A binder to this site on a 2'-5' RNA ligase family protein from Bacteroidota had to cover a chemically mixed surface. Alanines and a leucine on helices offered nonpolar contact, but they lay among an aspartate, histidines and polar loop residues, whose hydrogen bonds to water are costly to give up without replacement. All structures and binding effects described here were predicted, and none was measured.

Target sequence: MNDAPLILTLMLDDASQQYFNQLRTAHFPPERNYLDAHLTLFHNLPAHEAQIVKDIEFAAINQTTMQLQIKAVKSIGSGVAFDIECMQLKQLHNYLQQLWQPWLIPQDKQKLWPHITIQNKVTHDAAMLLKAQLENDFESFEATGTGLALFEYRGGPWEFVREFKFGT

Starting nanobody (VHH): QVQLQESGGGLVQAGGSLRLSCAGSGRSLSTFTMAWFRQAPGKEREFVSSITSGNNITVYRDSVKGRFTIARDNAANAVYLQMNSLKPEDTAVYYCAAQRGGAPEFYWGQGTQVTVSS

Residues are numbered sequentially along each chain, not by an antibody scheme. At the start, the binder's framework residues F37, R45 and W108 met target D125, with R45 forming a salt bridge, and F37 also touched target M128. Binder F47 lay against target L129 and A132, while V59 in CDR2 and F106 in CDR3 added further packing. Each design was built on and compared with the best so far, called the incumbent.

## P104A

Binder P104, in CDR3, only grazed target P29, K121, V122 and T123. The calculation favored alanine here, and this design became the incumbent. A104 packed against V122 and made two hydrogen bonds with T123, one of them backbone to backbone, and binder E105 also settled against T123. Proline has no backbone NH and restricts the chain, so replacing it probably let CDR3 pair with the target's loop.

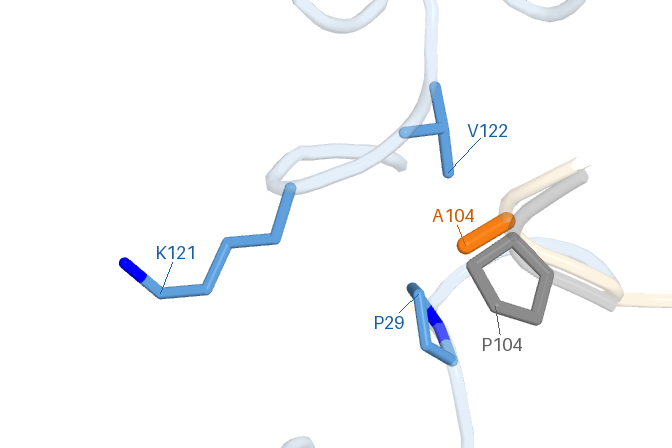
P104A near target P29, K121 and V122, with the old side chain in gray, the new one in orange and target residues in blue. In every panel, a dashed line is a polar contact in that particular model; only those that persist from model to model count as bonds in the text.

## F106S

In CDR3, F106 rested on target D125, A126 and L129. Its mutation to serine was strongly disfavored by the calculation. No reliable binding geometry emerged, perhaps because a small polar side chain left this stretch of helix uncovered.

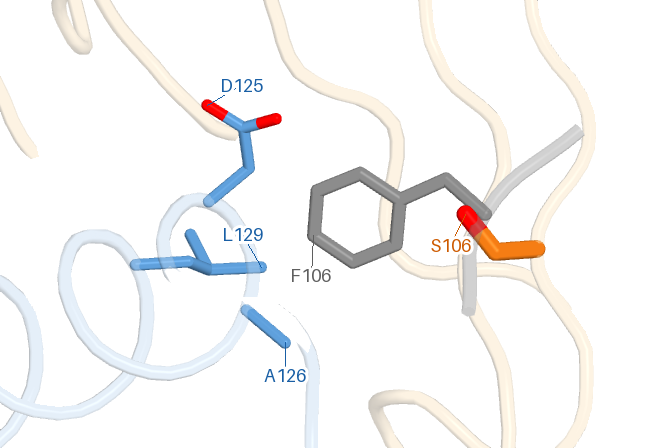
F106S, overlaid on the incumbent's pose, with target D125, A126 and L129.

## F106Y

Tyrosine added a hydroxyl to the same ring, which lay on target D125, A126 and L129. The calculation strongly disfavored it, and the nanobody could not be placed with confidence. The hydroxyl may have lacked room or a hydrogen-bonding partner.

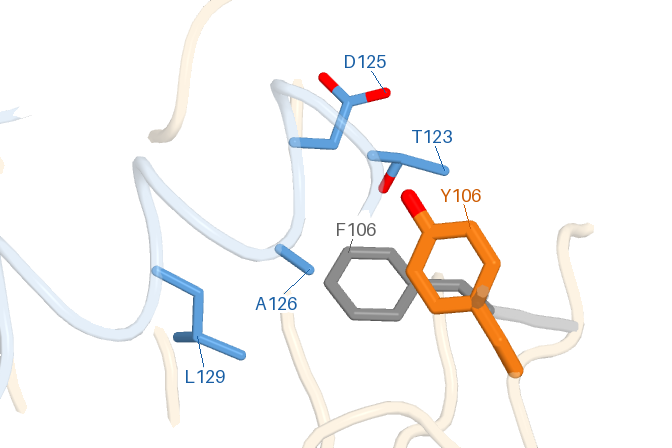
F106Y, overlaid on the incumbent's pose, with target T123, D125, A126 and L129.

## F106L

Leucine put a branched aliphatic group in place of the ring that met target D125, A126 and L129. This design was favored and took over as incumbent. L106 kept the contacts with D125 and A126, while binder Q99 now packed against L129. Taken with serine and tyrosine, this suggested a position suited to a nonpolar side chain of moderate size.

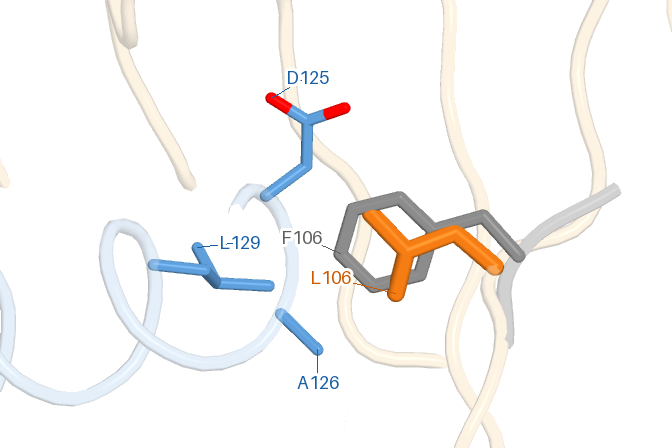
F106L beside target D125, A126 and L129.

## T31E, R100K and G101L

Binder T31 in CDR1 and R100 in CDR3 had no lasting contact with the target, and G101 in CDR3 only brushed target A26. The calculation favored the three mutations together, and all were carried forward. E31 and K100 stayed clear of the target, whereas L101 packed on A26. Covering that alanine's methyl group was a plausible source of the gain, although no design tested G101L alone.

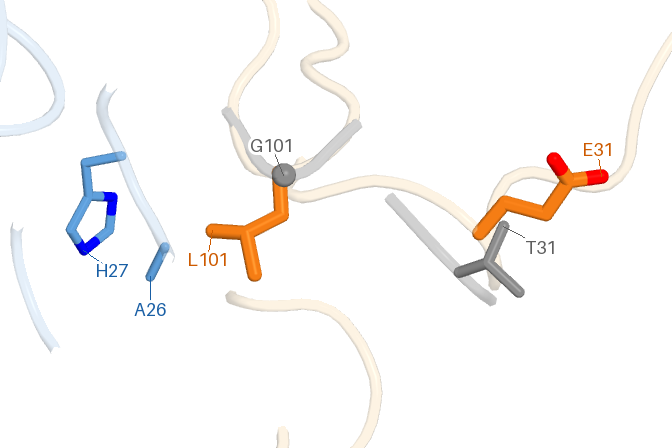
G101L and T31E, shown with target A26 and H27.

## A103F, E105Q and L106M

Within CDR3, A103 lightly touched target V122, E105 lay against T123, and L106 covered D125 and A126. Changing all three was heavily disfavored. M106 kept leucine's contacts, but neither F103 nor Q105 held on to the target. Binder L101 also lost A26, and A104 lost its backbone pairing with T123. The loop appeared to have shifted, though no single mutation could be blamed.

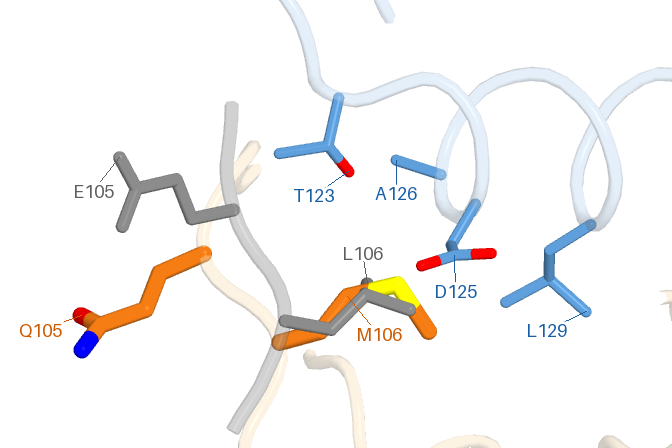
L106M and E105Q with target T123, D125, A126 and L129.

## S50Y

Binder S50, in CDR2, made only glancing contact with target L129 and Q133. Tyrosine in its place was strongly disfavored by the calculation. Y50 nevertheless packed on L129, A132 and Q133 and hydrogen-bonded to the Q133 backbone, while binder V59 lost A132. The ring may have displaced existing packing, so that added contacts did not mean a better fit.

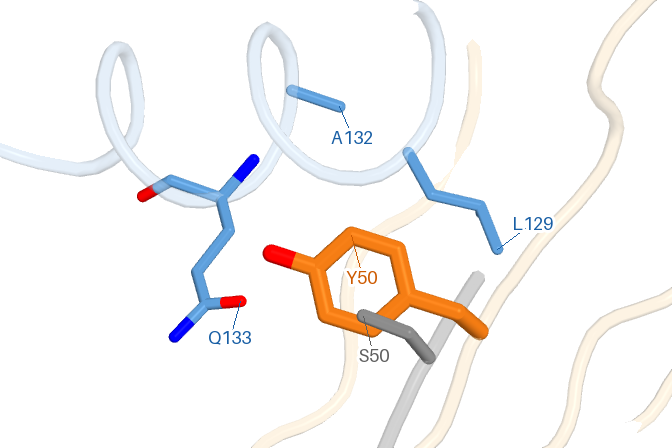
S50Y next to target L129, A132 and Q133.

## L101W

Tryptophan replaced the CDR3 leucine that sat on target A26. The calculation disfavored the mutation. W101 still packed on A26, but neighboring binder G102 lost its backbone hydrogen bond to that residue. The bulky indole probably held the loop out of position.

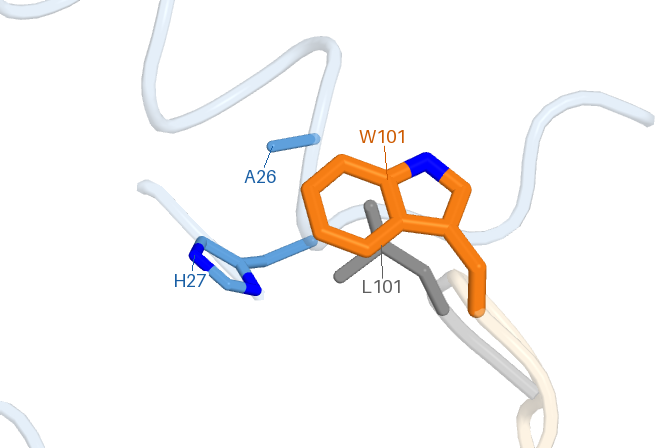
L101W with target A26 and H27.

## V59A

Binder V59, in CDR2, spanned target A132, Q133 and N136. Trimming it to alanine was neither favored nor disfavored, and the incumbent stayed. A59 touched only N136, but the backbones of binder T58 and A104 gained hydrogen bonds to target N136 and T123, respectively. These may have offset the lost packing.

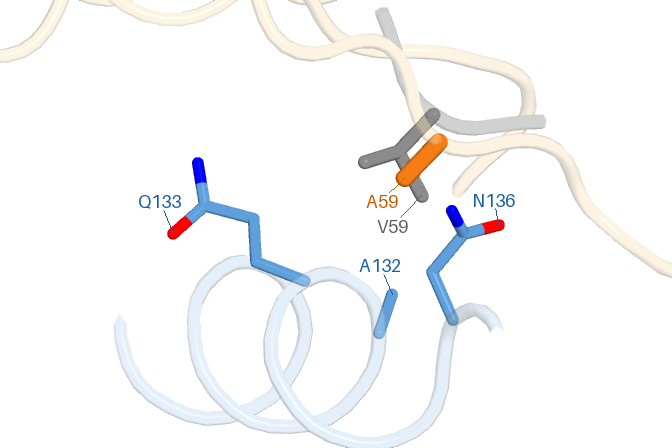
V59A alongside target A132, Q133 and N136.

## A35R

Binder A35, in CDR1, packed against target L129. With arginine there, the design was strongly disfavored and had no dependable pose. A long, charged side chain was probably hard to accommodate where a methyl group had met a leucine.

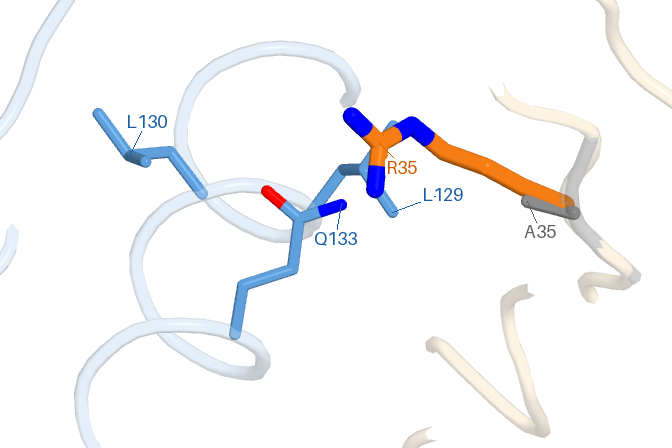
A35R, overlaid on the incumbent's pose, with target L129, L130 and Q133.

## A35L, L101R and G102R

Binder A35 touched target L129, while L101 and G102 held target A26 through packing and a backbone hydrogen bond, respectively. The calculation strongly disfavored mutating them together and gave no trustworthy complex. Crowding at L129 or two positive charges beside A26 could have been responsible, but the effects could not be separated.

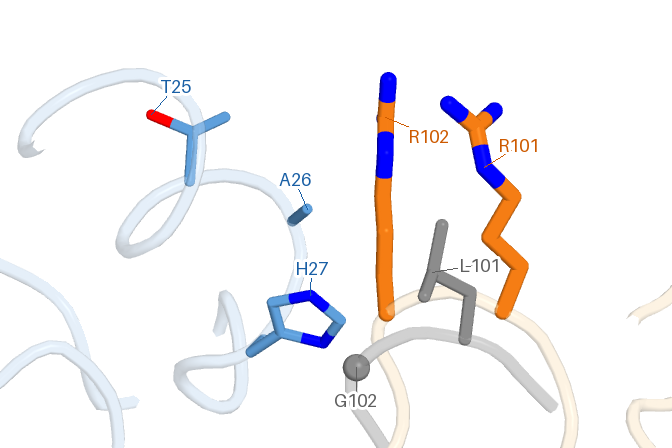
G102R and L101R, overlaid on the incumbent's pose, with target T25, A26 and H27.

## T52L, L101I and G102D

This design changed T52 in CDR2, which skimmed target Q133, along with L101 and G102, the CDR3 pair on target A26. It was heavily disfavored, and its placement on the target was uncertain. Losing the flexible glycine was one possible cause, though branching at position 101 or bulk at 52 may also have mattered.

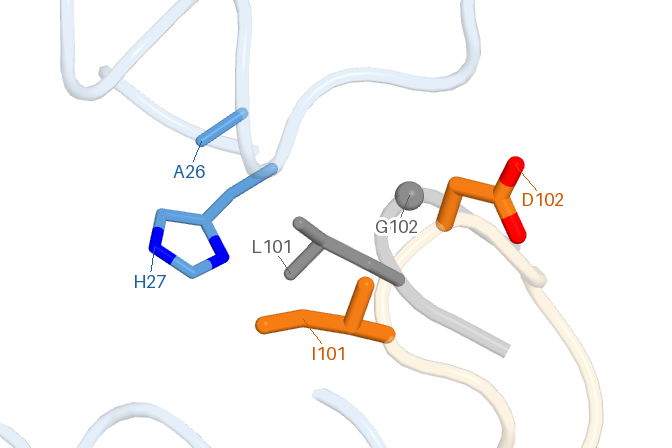
G102D and L101I near target A26 and H27.

## S50Y, G102R and E105R

Binder S50 lay at the edge of target L129 and Q133, G102 hydrogen-bonded to the A26 backbone, and E105 packed on T123. The calculation strongly disfavored this combination. No convincing pose was found. S50Y had already fared badly alone, so the design said little about either arginine.

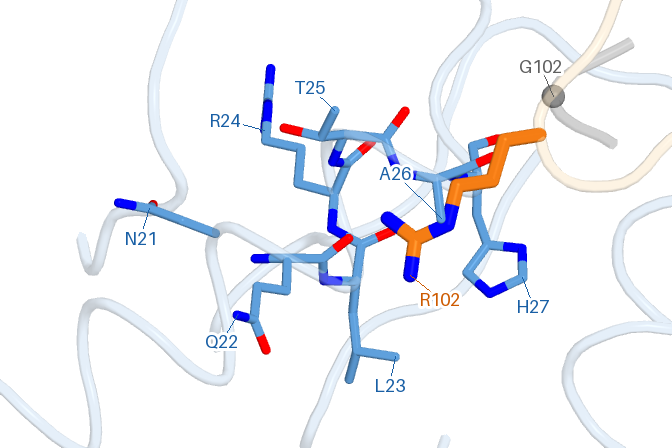
G102R, overlaid on the incumbent's pose, with target N21, Q22, L23, R24, T25, A26 and H27.

## A35G, S50T and E105Y

Before mutation, binder A35 rested on target L129, S50 grazed L129 and Q133, and E105 met T123. The triple mutation was strongly disfavored. G35 nearly lost L129, T50 remained marginal and Y105 kept T123, while binder F37 and T52 gained packing on target L129 and Q133, respectively. Removing the alanine's methyl may have hurt, but these contacts did not explain so large a drop.

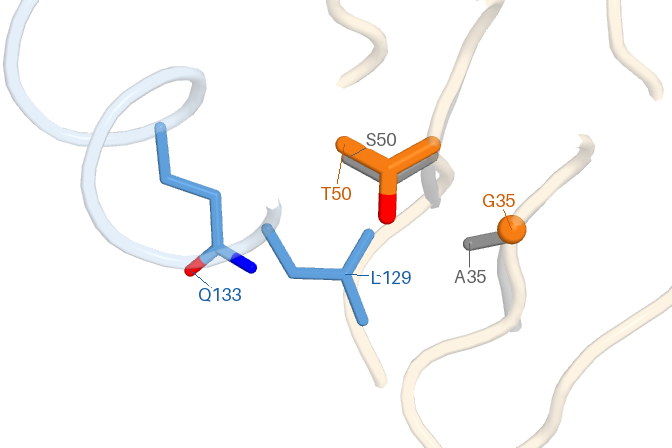
S50T and A35G with target L129 and Q133.

## V59L

Leucine lengthened the CDR2 side chain that lay on target A132, Q133 and N136. The calculation heavily disfavored it. L59 retained Q133 and N136 but lost A132. Alanine had also lost A132 without a net penalty, so the likelier problem was leucine's size or shape.

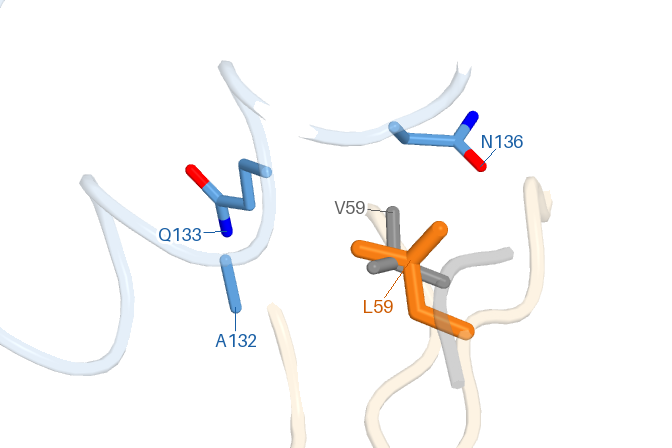
V59L beside target A132, Q133 and N136.

## G102T

Binder G102, in CDR3, shared a backbone hydrogen bond with target A26. Threonine, the only mutation in this design, was strongly disfavored. T102 made no persistent contact with the target. The loop may need a conformation or a close approach that glycine allows, which would fit the poor outcome of every design that replaced it.

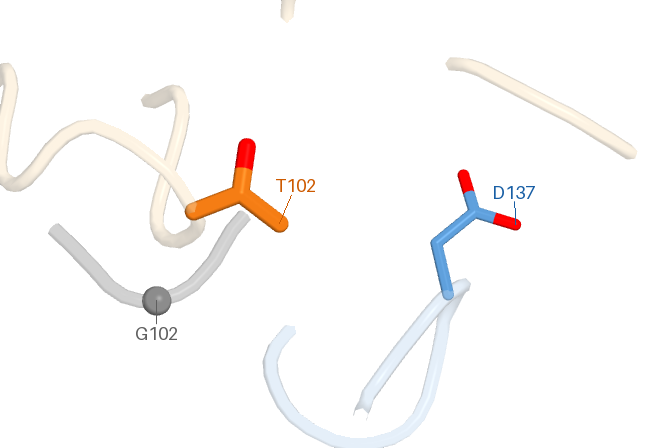
G102T with target D137, with the incumbent overlaid on the new pose.

## S50W

Tryptophan replaced the CDR2 serine that just reached target L129 and Q133. The calculation strongly disfavored this design and could not settle on a pose. As with tyrosine, a large ring probably did not fit between CDR2 and the helix.

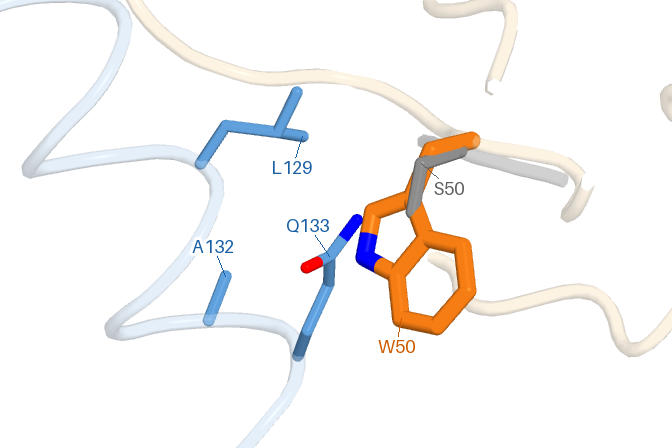
S50W with target L129, A132 and Q133.

## What the predictions favor

The best design overall carried T31E, R100K, G101L, P104A and F106L. It was strongly favored over the starting nanobody, and its interface was predicted with confidence.

Final sequence: QVQLQESGGGLVQAGGSLRLSCAGSGRSLSEFTMAWFRQAPGKEREFVSSITSGNNITVYRDSVKGRFTIARDNAANAVYLQMNSLKPEDTAVYYCAAQKLGAAELYWGQGTQVTVSS

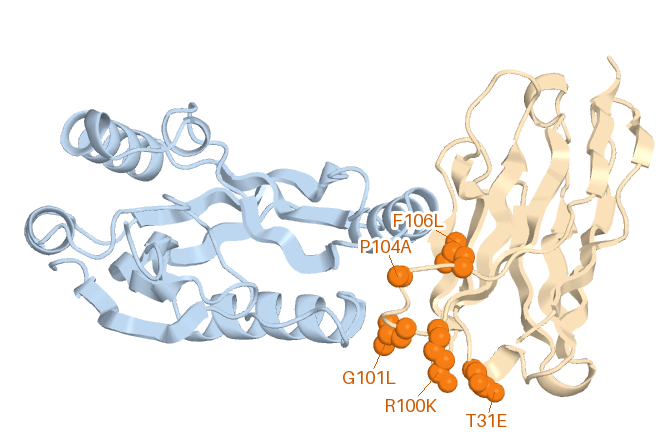
The whole final complex, with the target in pale blue, the binder in pale orange and side chains that differ from the start as orange spheres.

In the models, the helix bearing target D125, A126 and L129 carried much of the interface. Binder R45 formed a salt bridge with D125, flanked by F37 and W108, and F47 covered L129 and A132. These framework residues were never varied. The predictions favored leucine at binder position 106, with Q99 and a small A35 against L129, and either valine or alanine at 59 facing target N136.

They also favored a CDR3 whose backbone could pair with the target. That meant glycine at 102 for the hydrogen bond to A26, leucine rather than tryptophan at 101, and alanine rather than proline at 104 against V122 and T123, with E105 alongside. The changes to avoid, by these predictions, were large rings at 50, arginine at 35, leucine at 59, serine or tyrosine at 106, and replacement of G102.